Side-chain replacements in a minibinder against 5-carboxymethyl-2-hydroxymuconate isomerase

The target was 5-carboxymethyl-2-hydroxymuconate isomerase from Pseudomonadota.

Target sequence: MPHLIIEYSGNLTDFDTSGALKALNQAVAASGQVADTLDIKARAVRQDTYFVGEPGEDQTRHGFVHVTLLLLAGRTPQAKLAISQSLMEVLQTLHYPPSLRVQFSVELRDMERETYGKAFRPASA

Starting minibinder sequence: NLPKFKDVADKEKYVRNAGIRFHIFMTRLIQKEGKKKGLTKKETFKINKEFDKVDDPIIKELLEAVKQ

All structures and binding effects described here were computed, and none was measured.

The first step, Asp52Gln in the binder's second helix, was predicted to bind far worse than the starting design, which served as the reference (the best design so far). Asp52 had formed a hydrogen bond with Gln33 in a target loop. Glutamine is longer and uncharged, and with it the binder could not be placed reliably on the target. The short carboxylate may have been especially well matched to this site. The replacement was discarded.

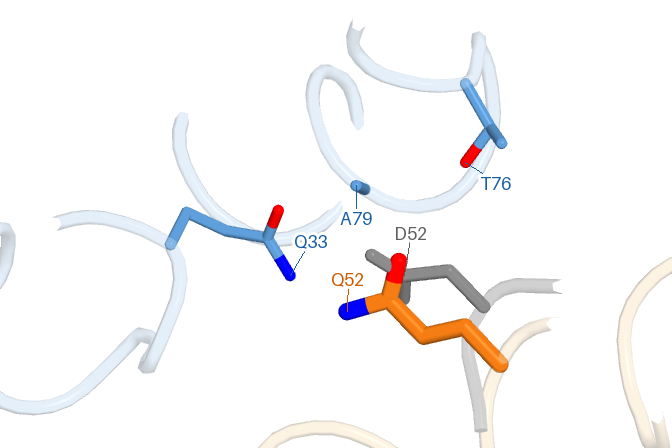
Asp52Gln near target Gln33, Thr76 and Ala79, with the old side chain in gray, the new one in orange and target residues in blue. The close-ups each come from a single predicted structure, whose polar contacts are dashed; the discussion ignores those that don't recur across predictions.

With Asn48Gln, also in the second helix, predicted affinity increased greatly. Asn48 had rested against target Gly32 and hydrogen-bonded to its backbone, whereas Gln48 kept the contact without the bond. Meanwhile, binder Gln31 moved its hydrogen bond from the backbone of target Ala29 to that of Ala30. The longer amide may have let the binder settle differently, although the contacts do not explain so large a gain. This variant became the reference.

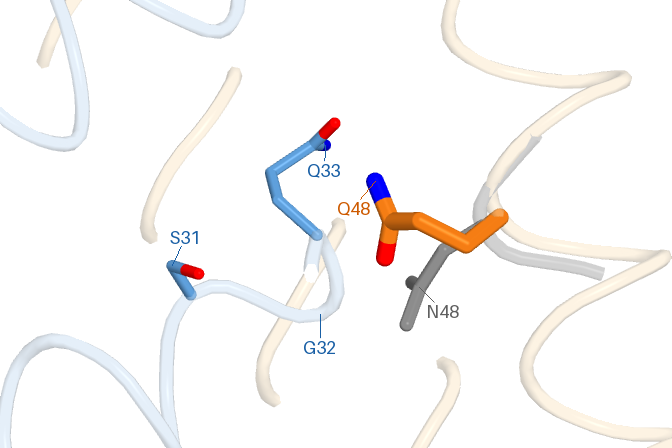
Asn48Gln beside target Ser31, Gly32 and Gln33.

At the same position, Gln48Phe was predicted to weaken binding severely. The glutamine had lain against target Gly32, but the phenylalanine variant had no dependable bound arrangement. Glycine leaves the polar backbone exposed, a surface that probably suited either amide better than a bulky, rigid ring. Gln48 stayed.

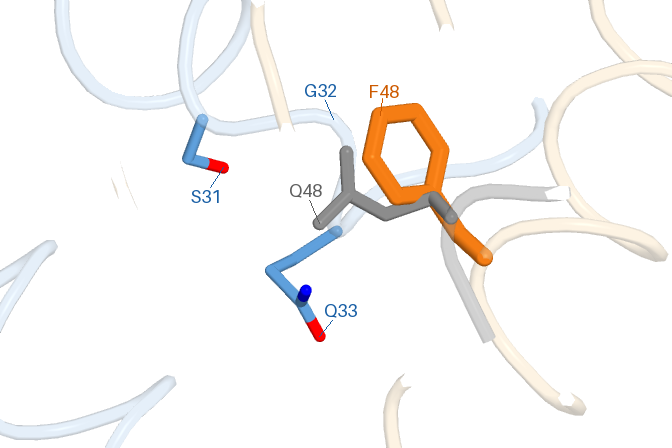
Gln48Phe beside target Ser31, Gly32 and Gln33.

Ile20Val, in the binder's first helix, was predicted to be harmless, leaving binding about the same. Ile20 had leaned on Leu81 and Gln85 of a target helix, and valine touched these as well as Ala82. The extra carbon of isoleucine thus appeared dispensable. With no clear gain, the reference was unchanged.

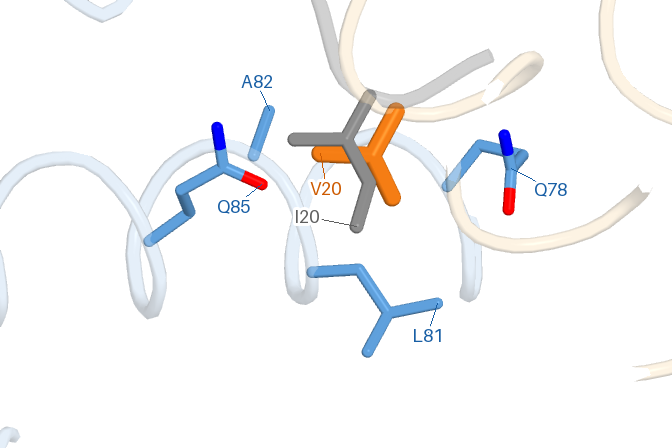
Ile20Val facing target Gln78, Leu81, Ala82 and Gln85.

The double replacement Ile24Val/Gln31Thr was predicted to bind worse. In the first helix, Val24 still met target Ala82, as isoleucine had. Thr31, however, made no lasting contact, where glutamine had hydrogen-bonded to the backbone of target Ala30. Threonine was probably too short to span that gap, but thinner packing at position 24 could also have contributed. Neither replacement was kept.

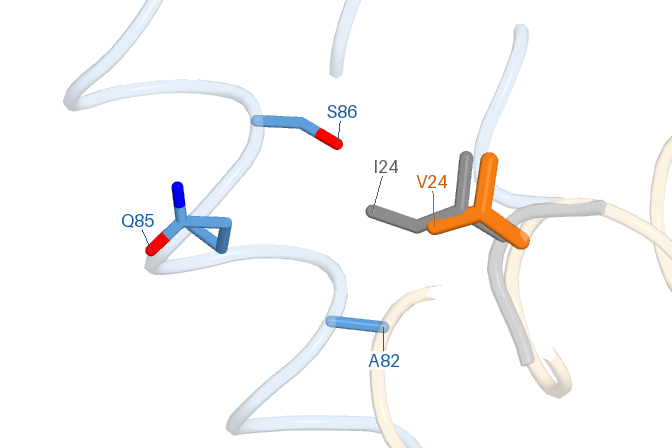
Ile24Val near target Ala82, Gln85 and Ser86.

Predicted affinity decreased sharply with His23Leu. From the first helix, the histidine ring had lain across target Gln78, Ala79 and Ala82, and with leucine the model gave no trustworthy complex. A flat, partly polar ring may fit over these small alanines in a way that a branched aliphatic group cannot. His23 was retained.

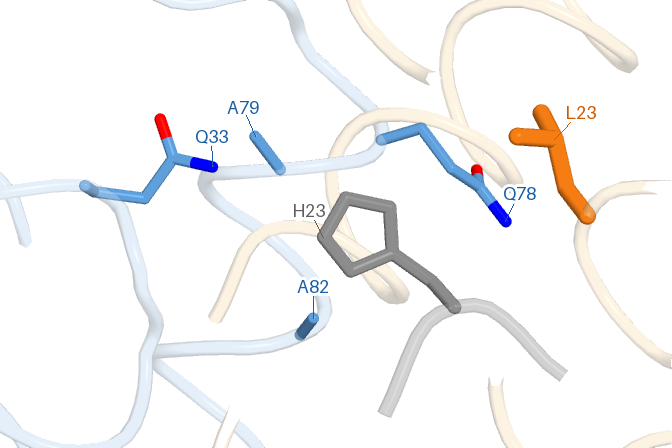
His23Leu, laid onto the earlier design's pose, with target Gln33, Gln78, Ala79 and Ala82.

Ile20Ala/Arg21Lys was predicted to strengthen binding. Ala20 kept the contact with target Leu81 but gave up that with Gln85, which Lys21 now grazed; Arg21 had had no regular partner. New hydrogen bonds appeared elsewhere, joining binder Asn17 to target Gln85, binder Lys49 to target Gln33, and binder Arg16 to target Gln78 through the backbone. The small alanine may have let the first helix sit closer, though its effect could not be separated from that of the lysine. Both replacements entered the reference.

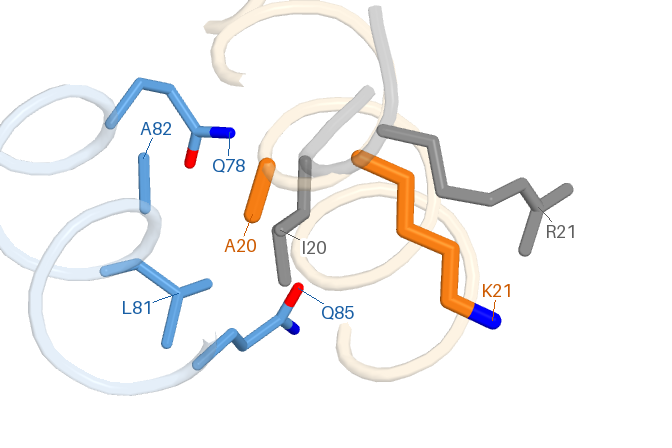
Ile20Ala/Arg21Lys with target Gln78, Leu81, Ala82 and Gln85.

Asp56Leu, in the second helix, was predicted to be harmful. Leucine lay against target Thr76 just as aspartate had, and binder Ala20 gained a contact with target Gln85, but the backbone hydrogen bond between binder Arg16 and target Gln78 disappeared. The polar surroundings of target Thr76 and Gln78 probably favored a carboxylate over a hydrocarbon. The reference kept Asp56.

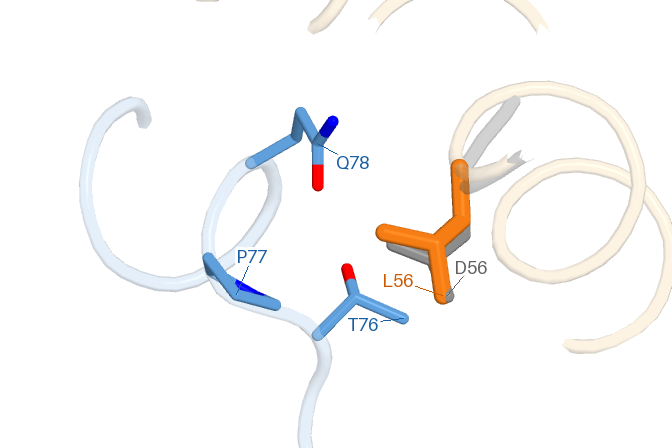
Asp56Leu beside target Thr76, Pro77 and Gln78.

The next step, Ile24Val/Ile59Leu, was predicted to weaken binding. Val24 still touched target Ala82, and Leu59, in the second helix, still touched target Gln78, so the contacts offered no explanation. Both unfavorable pairs containing Ile24Val were consistent with a preference for the larger side chain there, but that replacement was never tried alone. Both isoleucines remained.

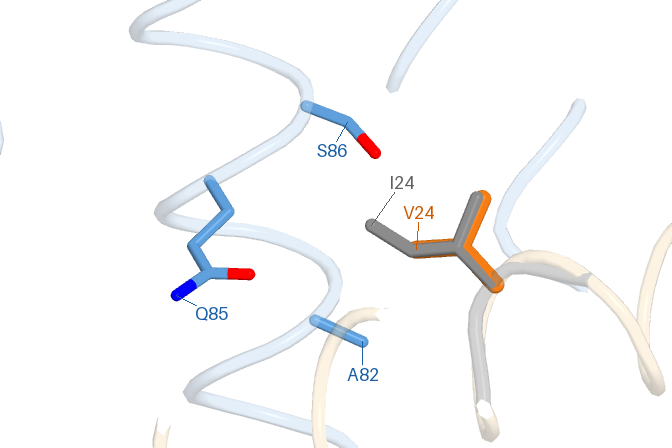
Ile24Val with target Ala82, Gln85 and Ser86.

Asn17Leu/Asp52Glu was predicted to bind far worse. Binder Asn17 and Asp52 had hydrogen-bonded to target Gln85 and Gln33, respectively, and without them no convincing binding mode emerged. Leucine has no polar group to offer, while glutamate keeps the charge of aspartate but carries it farther out. Together with Asp52Gln, this suggested that length mattered at position 52, although the loss of Asn17 might have been enough by itself. The pair was dropped.

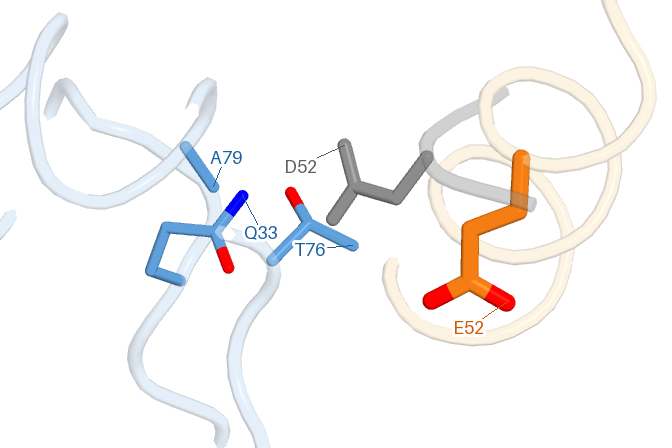
Asp52Glu, laid onto the earlier design's pose, with target Gln33, Thr76 and Ala79.

His23Ile/Phe45Val was predicted to be very harmful. His23 had covered target Gln78, Ala79 and Ala82, while Phe45, in the second helix, had spread over target Gln33, Val34 and Ala35. With both rings exchanged for branched aliphatic groups, the binder's position became uncertain. The result agreed with His23Leu, but could not show how much each replacement cost. Both rings were preserved.

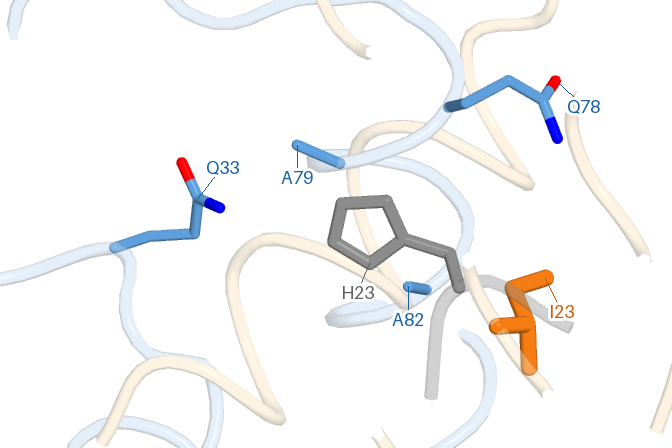
His23Ile, laid onto the earlier design's pose, with target Gln33, Gln78, Ala79 and Ala82.

With Arg16Met/Lys49Met, predicted affinity increased. In the first helix, Arg16 had been linked to target Gln78 by a backbone hydrogen bond, whereas Met16 nestled against target Pro77, Gln78 and Leu81, a largely nonpolar patch suited to its flexible chain. In the second helix, Lys49 had hydrogen-bonded to target Gln33 but stood near the like charge of target Arg75; neutral Met49 only brushed target Gly32 and Gln33. Binder Asp55 and Asp56 gained hydrogen bonds to target Gln78, while His23 lost contact with it. Better packing, relief of repulsion or both may have accounted for the gain. This variant became the reference.

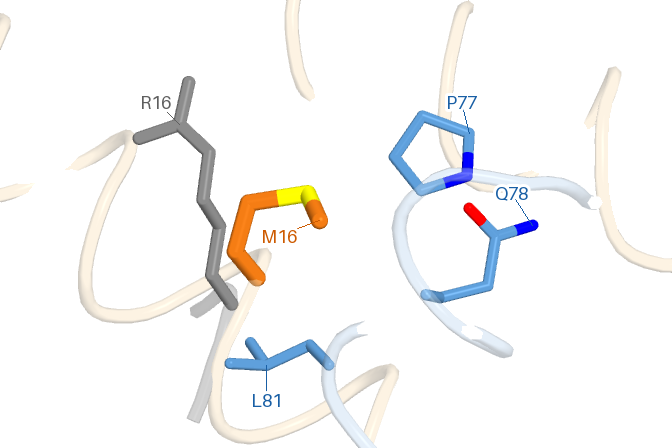
Arg16Met against target Pro77, Gln78 and Leu81.

Phe45Gly was predicted to weaken binding greatly. Glycine kept none of the ring's contacts with target Gln33, Val34 and Ala35. Farther away, binder Asp55 and Asp56 lost their hydrogen bonds to target Gln78, which instead touched binder His23 and formed a backbone hydrogen bond with binder Ala20. The ring appeared to anchor the binder on the target loop, and glycine may also have loosened the helix. Phe45 stayed.

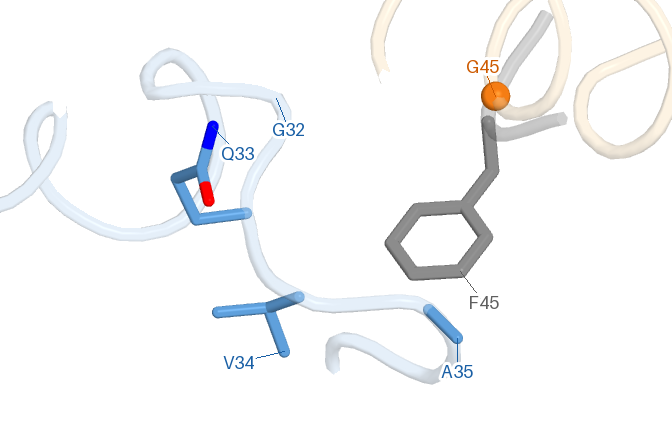
Phe45Gly beside target Gly32, Gln33, Val34 and Ala35.

The Ile59Gln variant was predicted to bind worse. The new side chain still met target Gln78, and binder His23 regained contact with that residue, but its hydrogen bonds with binder Asp55 and Asp56 were lost. Binder Met16 also left target Pro77. Isoleucine may have braced target Gln78 for those bonds better than a flexible, polar side chain could. The replacement was set aside.

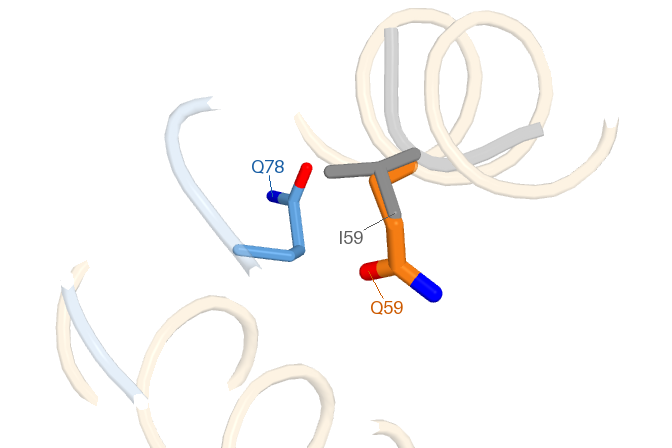
Ile59Gln next to target Gln78.

Predicted affinity decreased with Ala20Met/Met49Leu. Ala20 in the reference touched target Leu81 and Ala82; Met20 added target Gln85 and a backbone hydrogen bond to target Gln78, which binder His23 also touched again. Yet binder Met16 lost target Pro77 and Gln78, and binder Asn17 lost its bond to target Gln85. Leu49 lacked even the light contact that methionine had made. Bulk at position 20 may have gained local contacts at its neighbors' expense, though a role for Leu49 could not be excluded. The reference stood.

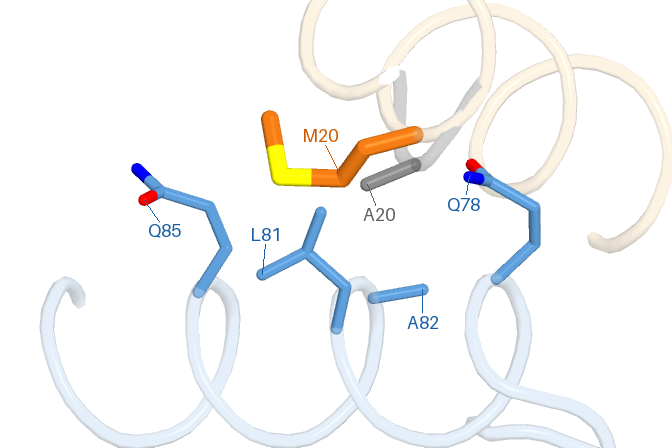
Ala20Met facing target Gln78, Leu81, Ala82 and Gln85.

Met16Lys/Ala20Thr was predicted to be strongly harmful. Lys16 merely skimmed target Gln78, abandoning the target Pro77 and Leu81 contacts of methionine, and Thr20 touched target Ala82 and Gln85 instead of Leu81 and Ala82. The hydrogen bonds from binder Asn17, Asp55 and Asp56 vanished, and new contacts of binder Gly19 and His23 with target Gln78 evidently did not compensate. A charged group probably suited the nonpolar patch poorly, as arginine may have, but threonine could have shared the blame. Neither replacement was adopted.

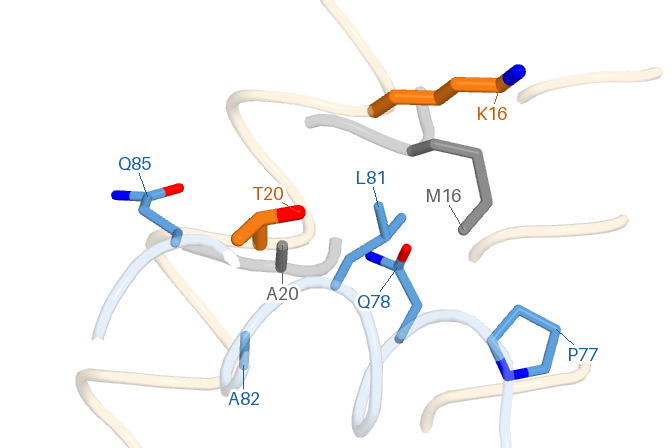
Met16Lys/Ala20Thr with target Pro77, Gln78, Leu81, Ala82 and Gln85.

The best design overall carried Arg16Met/Ile20Ala/Arg21Lys/Asn48Gln/Lys49Met. It had a confidently modelled interface and was predicted to bind far better than the starting design.

Final sequence: NLPKFKDVADKEKYVMNAGAKFHIFMTRLIQKEGKKKGLTKKETFKIQMEFDKVDDPIIKELLEAVKQ

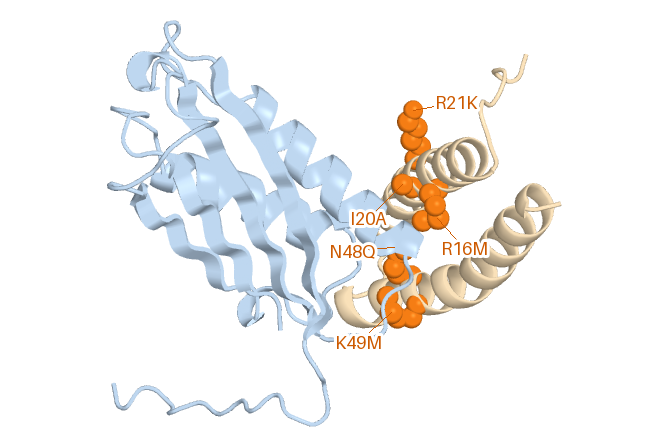
The whole final complex, with the target in pale blue, the binder in pale orange and the side chains that differ from the start as orange spheres.

The predictions favored a binder that engaged two regions of the target. Along the target helix from Pro77 to Gln85, they favored a flexible nonpolar side chain at binder position 16, a small one at 20, histidine at 23 and isoleucine at 24 and 59. Polar partners completed this face, with binder Asn17 bonding to target Gln85 and binder Asp55 and Asp56 to target Gln78. On the target stretch from Ala30 to Ala35, they favored the ring of binder Phe45, glutamines at binder positions 31 and 48, the short carboxylate of binder Asp52, and a neutral residue at binder position 49, near target Arg75.

The preferences at binder positions 23, 45, 48, 52, 56 and 59 had support from single replacements, while the others were inferred from pairs or from contacts alone. The predictions argued against removing the rings at 23 and 45, adding one at 48, lengthening residue 52, or making 56 nonpolar or 59 polar. More tentatively, they disfavored positive charge at 16 and 49 and bulk at 20.